# Substitutions in a minibinder against a Mesorhizobium protein

The target is the dATP/dGTP diphosphohydrolase N-terminal domain-containing protein from Mesorhizobium.

Target sequence: MPEFTIETTYRLPVFRHATYSADTPEAACRLAVEDKDWSGQREDYESSGETYVTGIWEGADAAYRGQAIGVPRHFGEAVQRKAAHLELMLGLLKIMVGDAKARRATAPEWLAKSEWAIALGEAILDSARGPDEPAADGGDPDARDH

Starting binder sequence: SKFNMPPALGKFLYALGSSDDKDEVLESFAKYLDAFKRDIEENADSDSDDELELMKRELANGQFFLEEGQKYVKELNQ

In silico complex, binder last:
Amino acid sequence: MPEFTIETTYRLPVFRHATYSADTPEAACRLAVEDKDWSGQREDYESSGETYVTGIWEGADAAYRGQAIGVPRHFGEAVQRKAAHLELMLGLLKIMVGDAKARRATAPEWLAKSEWAIALGEAILDSARGPDEPAADGGDPDARDH
Amino acid sequence: SKFNMPPALGKFLYALGSSDDKDEVLESFAKYLDAFKRDIEENADSDSDDELELMKRELANGQFFLEEGQKYVKELNQ
């Protein structure tokens, strides 16, 4: 049975409290963001993000030494998958609204790609394999449903 | 892989709808897709079939949106 070395990661929030004198709350926020002093920091383990995969290597004890394997998209960090898809959906929506305002008909190819974008978004929300990812089990010769 | 198509496609589509210099947005994404295509070709013998299939589908989808983006900008300039 082959062995794989997996790197997994989670986000650990680190926070601090500091007081600033400023004319407005926004000015105080700017001071806080620019403040480099984290000596009073605390970790918030209860708000830690979910575990996601950041590396796959073939073999035992192979991290950064063995053959690297691409991480399947659906094992990636969920917040990053959602963020990328928000921009995609917003861009797509803006273009489609522009076409509608100009009374341009929706091409069948454009409808199919809109359906693809919906399917991808639903997979992301379920932390599931996206429509472009290879199927999990496609190698059984007795499974003649394709 | 140094190519990450889902964020790149999202940034392209958002920029296309937002930017004043849409021709620059189109050119930049075309260059990205050309580089991605070369990366796929260079790794065709060494990557798994599953990874290669994913990259090819992502490239085809990006090329579709580049072509539709070019039509969109042409219509705006009429």

All structures and effects on binding described here are computed rather than measured, and may be in error.

## Charged residues of binder helix 3

The substitution E58P, in helix 3 of the binder, is predicted to destabilize the complex severely relative to the starting sequence. E58 forms a salt bridge with R73 in a target loop, whereas the proline mutant cannot be placed on the target with confidence. Proline has no charge to offer the arginine, and it lacks the amide hydrogen needed for regular helical hydrogen bonding. The lost ion pair, a distorted helix or both could be responsible. The starting binder remains the parent sequence, from which mutants are made and against which they are compared.

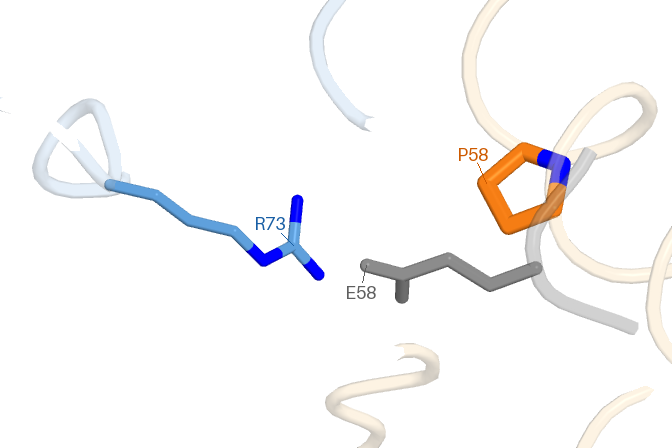
Binder substitution E58P beside target R73, with the old side chain in gray, the new one in orange and the target residue in blue. Here and below, any dashes link polar atoms that lie close in one sampled model; the description keeps to bonds found in a majority of the models.

E75D, near the end of the same helix, leaves predicted binding essentially unchanged. Binder E75 only grazes target R104, and the shorter aspartate has no consistent partner. Elsewhere, binder Y14 gains contact with target E87, while binder F65 loses contact with target L92. The approach to R104 appears to contribute little, and the parent sequence is kept.

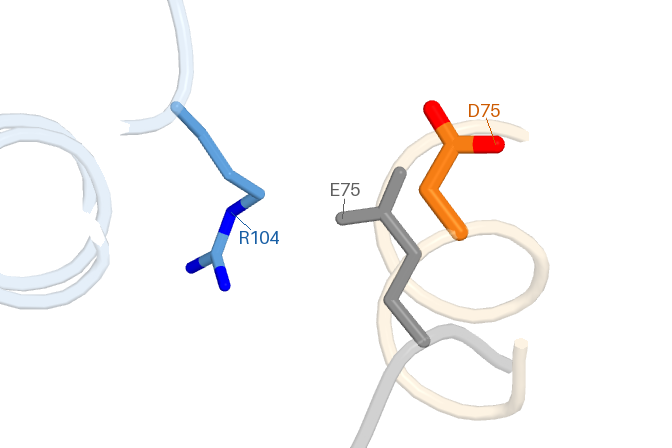
Binder substitution E75D with target R104.

Predicted affinity also stays about level with R57H in helix 3. Both arginine and histidine rest against target D132. In the mutant, the backbone of binder S46 gains a hydrogen bond to target Q67, and binder E51 and E68 meet target G70 and E109, respectively, while binder N61 and F65 part from target W116 and L92. Since histidine is mostly uncharged at neutral pH, a positive charge beside D132 seems dispensable. The substitution is not carried forward.

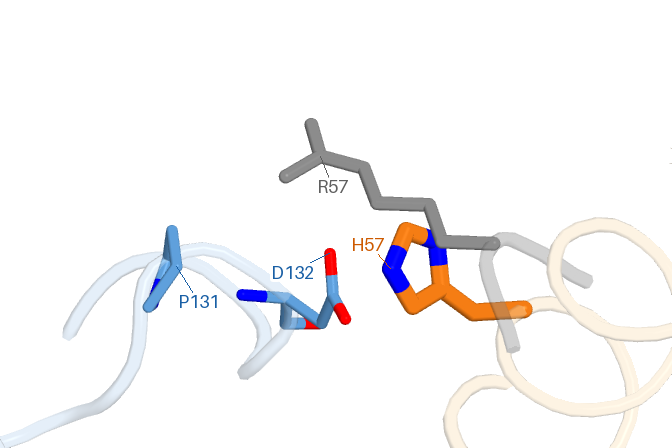
Binder substitution R57H with target P131 and D132.

## Binder helix 1 opposite target E87

G10I, in binder helix 1, is computed to be highly unfavorable. G10 lies in light contact with A84, E87 and L88 on a target helix, and the isoleucine mutant yields no reliable bound arrangement. Glycine lets helices approach each other closely, so a bulky, branched side chain here probably holds the two surfaces apart despite its hydrophobic character. The parent sequence retains glycine.

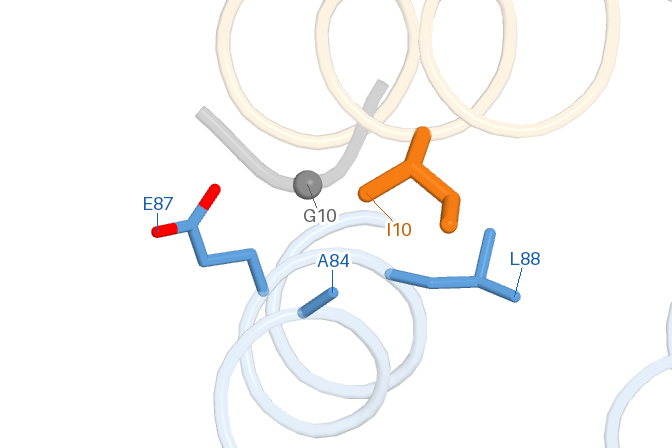
Binder substitution G10I with target A84, E87 and L88.

At the neighboring position, K11R has no appreciable effect on predicted binding. Binder K11 makes a salt bridge with target E87, while arginine keeps the positive charge but only brushes the glutamate. This suggests that the salt bridge adds little, as is common for ion pairs that compete with water. Lysine stays in place.

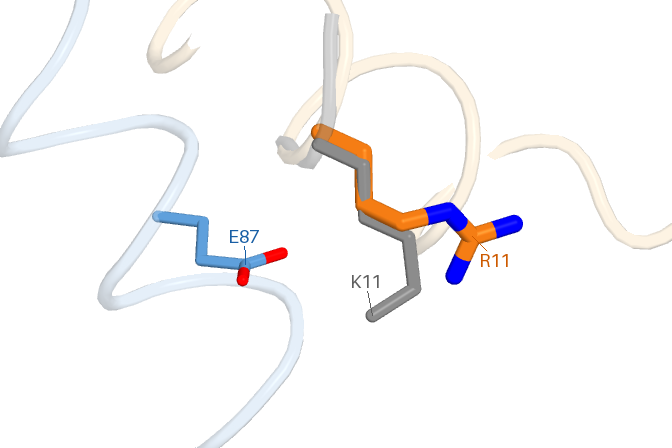
Binder substitution K11R with target E87.

## The target loops and the interface periphery

With D50Y, early in binder helix 3, predicted affinity rises sharply. The aspartate rests against target P134 alone. Tyrosine keeps that contact, extends to target P72 and forms a hydrogen bond with target E133, thereby spanning two loop segments that are distant in sequence. Binder R57 also gains contact with target P134 and binder E68 with target E109, although binder F65 loses target L92.

Aromatic rings associate well with proline rings, which plausibly accounts for much of the gain. Removing a negative charge near the acidic target residues D132 and E133 may help too, but this mutant does not separate the two effects. The D50Y mutant becomes the parent sequence.

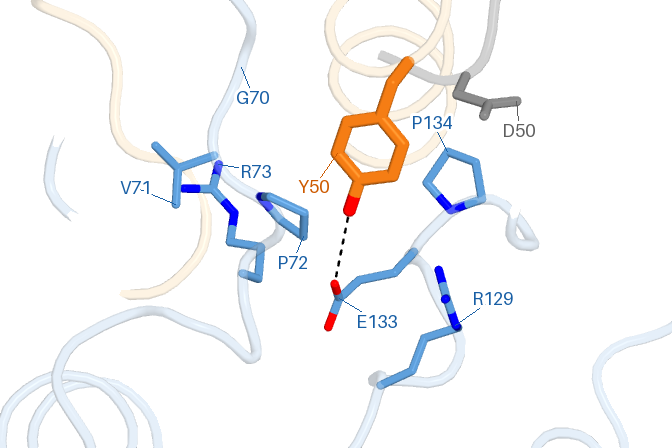
Binder substitution D50Y among target residues including P72, R73, E133 and P134.

Predicted binding is reduced when M5G is introduced near the N terminus of this new parent. Binder M5 makes only glancing contact with target R73, and glycine has no persistent contact. Binder P6, L16 and F65 lose their respective contacts with target R73, I95 and W116. In return, binder K11 forms a salt bridge with target E87 that the D50Y parent lacks, and binder R57 meets target E133. Because methionine itself contributes so little contact, the effect may be indirect, with the flexible glycine loosening the segment that leads into helix 1. M5 is retained.

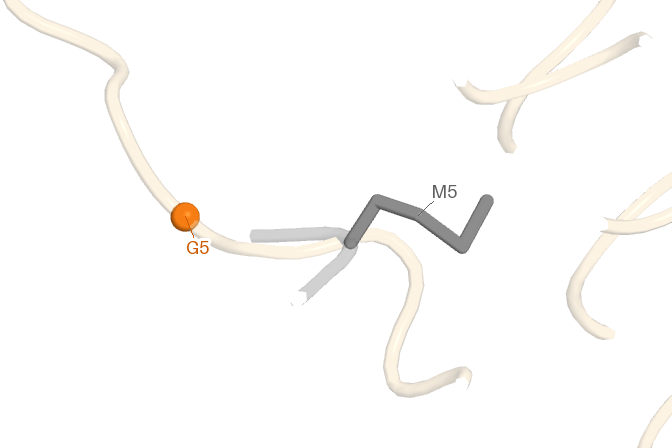
Binder substitution M5G, with the old binder superimposed on the new pose and no target residue near enough to be drawn.

S28E, in binder helix 2, is computed to be neutral. Neither serine nor glutamate engages the target in a sustained way, so the added length and negative charge are presumably accommodated away from the interface. The parent sequence stays as it is.

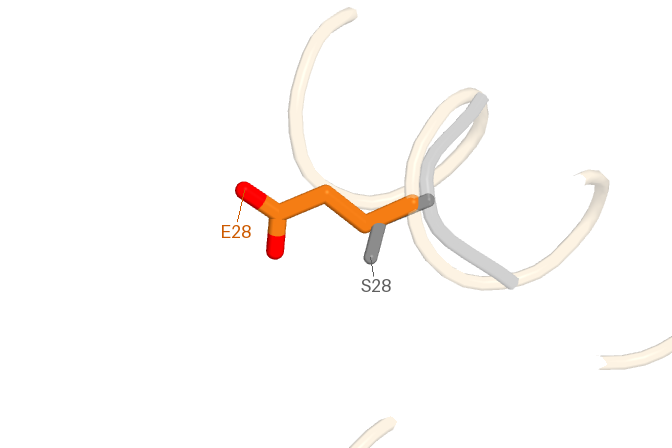
Binder substitution S28E, with no target residue near enough to be drawn.

The binder loop mutant D47M likewise shows about the same predicted affinity as the parent sequence. Aspartate and methionine each just reach target Q67. A hydrophobic side chain apparently finds little surface to bury at this spot, and the substitution is not adopted.

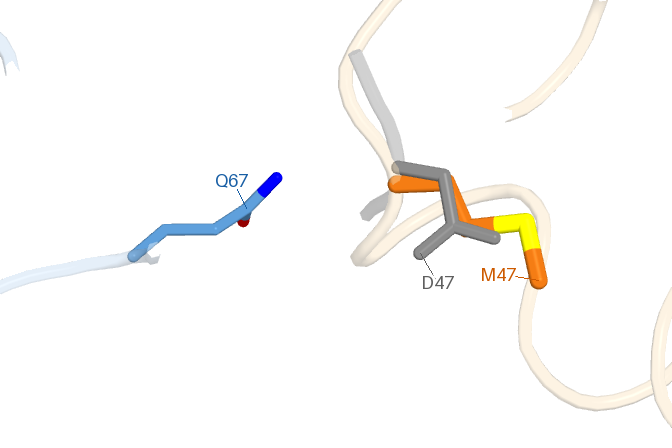
Binder substitution D47M with target Q67.

In binder helix 1, S18Q is predicted to destabilize the complex. S18 forms a hydrogen bond with target K94 in the starting complex but only skims it in the current parent, and glutamine makes similarly slight contact. Binder L16 loses its contact with target I95. The longer side chain may disturb the seating of this part of the helix, although the contacts at position 18 do not themselves explain the result. Serine is kept.

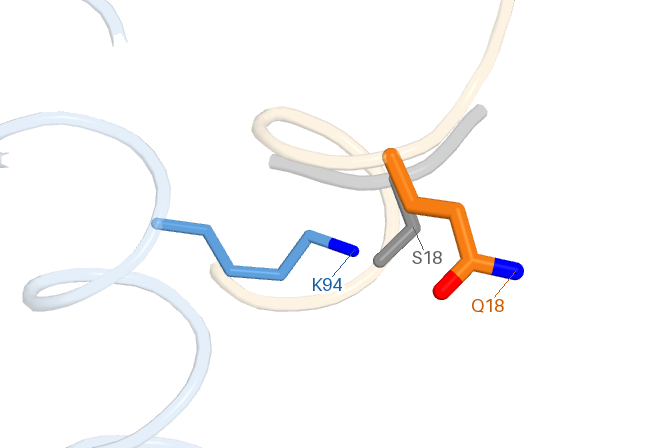
Binder substitution S18Q with target K94.

## The target helices and the binder N terminus

Predicted binding is improved by F64S in binder helix 3. The phenylalanine lies against target E109 and K113, whereas serine forms a hydrogen bond with K113. The lysine changes partners in the process, losing its hydrogen bond to binder N61 and gaining contact with binder E68. A small hydroxyl group probably suits this charged patch better than a large nonpolar ring, and may leave K113 more room to settle against the helix. F64S is carried forward with D50Y in the parent sequence.

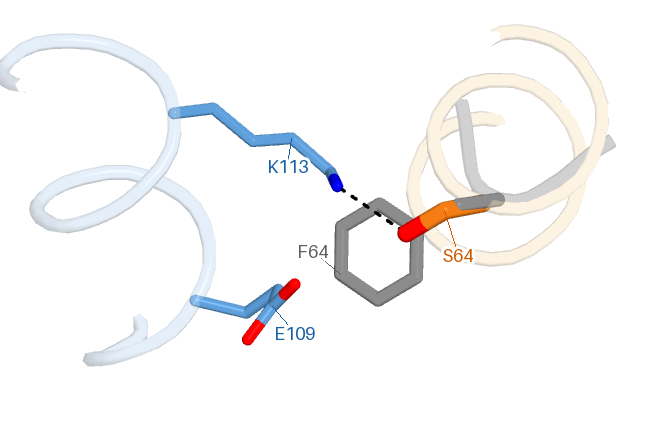
Binder substitution F64S with target E109 and K113.

On this background, G10S in helix 1 lowers predicted affinity. Where glycine only lightly meets target A84, E87 and L88, serine presses against all three and forms a hydrogen bond to the A84 backbone. Binder S18 also regains its hydrogen bond to target K94. However, binder P7 separates from target A84 and binder Y14 from target K94.

Taken with G10I, this suggests that the space between the helices is very narrow, so that a small side chain shifts the surrounding packing and a large one disrupts it. Added contacts at the substituted residue therefore need not improve the interface as a whole. G10 again remains.

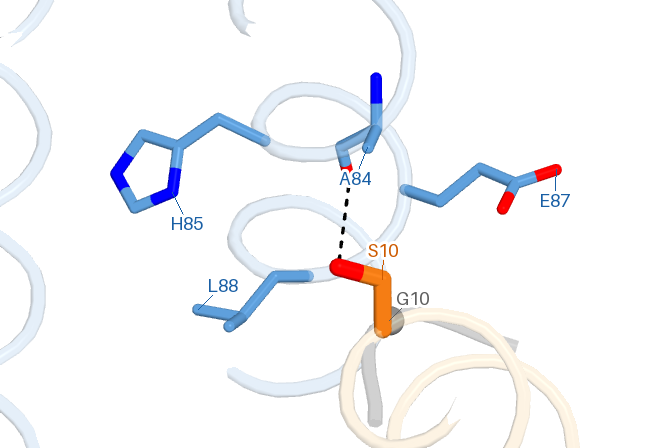
Binder substitution G10S with target A84, H85, E87 and L88.

Near the binder N terminus, M5L leaves predicted binding about the same. Leucine does not maintain the faint contact of methionine with target R73. That arginine instead forms hydrogen bonds with binder N4 and the backbone of binder F3, and lies against N4 in place of P6. Binder S48 loses contact with target I69.

Both M5L and M5G give up the contacts of positions 5 and 6 with R73, so those losses alone are unlikely to explain the glycine result. A sizable hydrophobic side chain, or simply a backbone less flexible than that of glycine, may be what matters. The parent sequence keeps methionine.

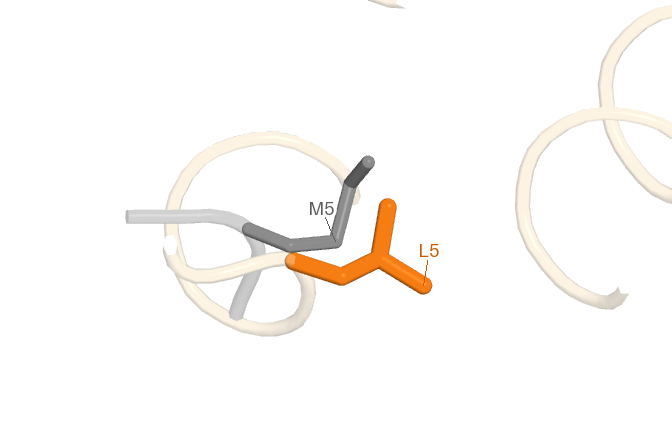
Binder substitution M5L, with no target residue close enough to be shown.

G17A, in binder helix 1, is computed to be neither favorable nor unfavorable. Glycine sits at the limit of contact with target K94 and I95, and the alanine methyl group settles against K94. Binder N4 and the F3 backbone gain hydrogen bonds to target R73, and binder P6 exchanges target R73 for L120. Binder L9 and L16 lose their respective contacts with target L88 and I95.

Position 17 thus seems to have room for a small side chain, without net benefit. The L16 contact is lost here at no evident cost, which cautions against blaming its loss for the S18Q and M5G results. G17A is not carried forward.

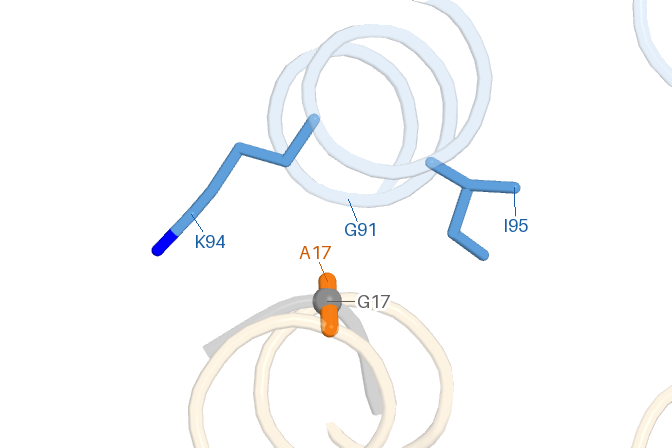
Binder substitution G17A with target G91, K94 and I95.

## Binder helix 3 at target W110 and W116

Predicted affinity falls with F65L in binder helix 3. The phenylalanine ring contacts target W110, K113 and W116, while leucine reaches only K113 and W116. Binder L16 picks up contact with W110, and binder R57 gains a hydrogen bond to the backbone of target E133, but binder L9 and E68 lose target L88 and K113, respectively. Leucine preserves hydrophobicity, so the larger, flat aromatic ring is probably needed to span the two tryptophans. F65 is retained.

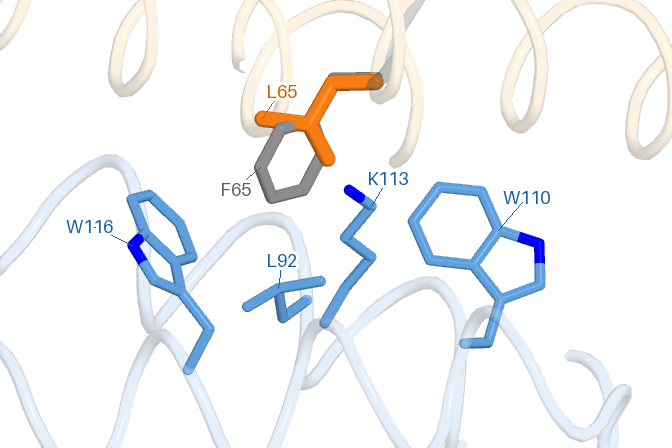
Binder substitution F65L with target L92, W110, K113 and W116.

At the same position, F65R greatly reduces predicted binding. The parent's packing against target W110, K113 and W116 gives way to a complex too uncertain for contacts to be assigned. Although arginine can stack on tryptophan, here it would bring a positive charge into a largely nonpolar site beside K113. This is a likely reason why it fares worse than leucine, and the parent sequence is unchanged.

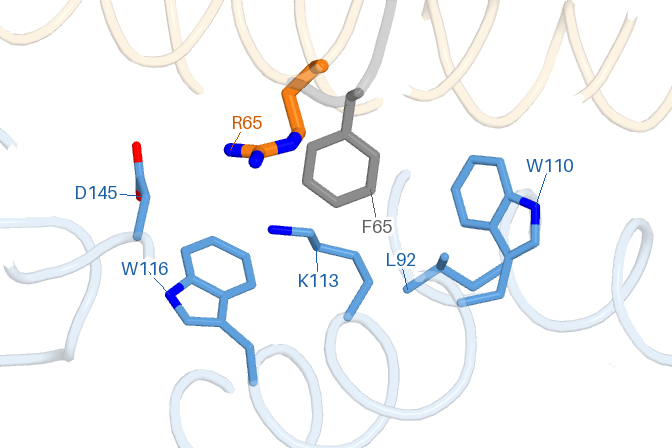
Binder substitution F65R with target residues including L92, W110, K113 and W116.

## The complete interface

The best design in the series combines D50Y and F64S. Its predicted binding is much improved over that of the starting binder, and its interface is modelled with confidence.

Final binder sequence: SKFNMPPALGKFLYALGSSDDKDEVLESFAKYLDAFKRDIEENADSDSDYELELMKRELANGQSFLEEGQKYVKELNQ

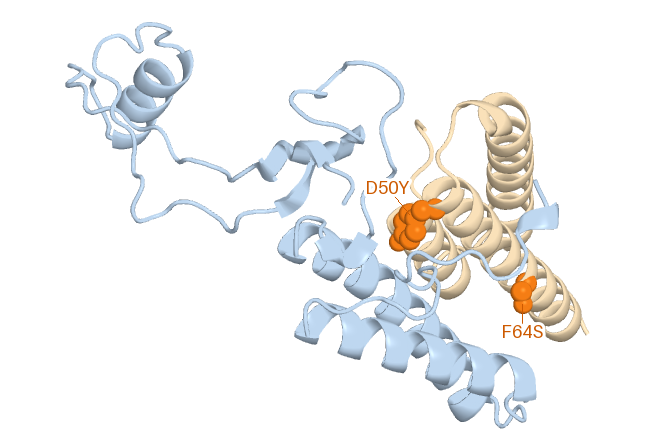
The whole final complex, with the target in pale blue, the binder in pale orange and the side chains that differ from the start, Y50 and S64, as orange spheres.

The predictions favor a binder that lays helix 1 closely against the target's helical surface. In the final model, binder L9, L13, Y14 and L16 together cover target L88, L90, L92, I95, W110 and W116, although these binder positions are not themselves varied. Glycine is preferred at position 10, position 17 accepts glycine or alanine, and serine is preferred to glutamine at position 18. Ahead of the helix, position 5 is better served by methionine or leucine than by glycine.

Along helix 3, the predictions favor tyrosine at position 50 to join target P72, E133 and P134, and phenylalanine at position 65 to span target W110 and W116. The adjacent position 64 faces charged residues and does better with a small polar side chain that can hydrogen bond to target K113. Binder E58 pairs with target R73 and is reasonable to keep, though its replacement by proline does not isolate the role of the charge.

The substitutions examined at binder positions 11, 28, 47, 57 and 75 make little computed difference. The predictions weigh most heavily against proline within helix 3 at position 58, bulk at position 10, and a charged side chain such as arginine in place of the aromatic ring at position 65.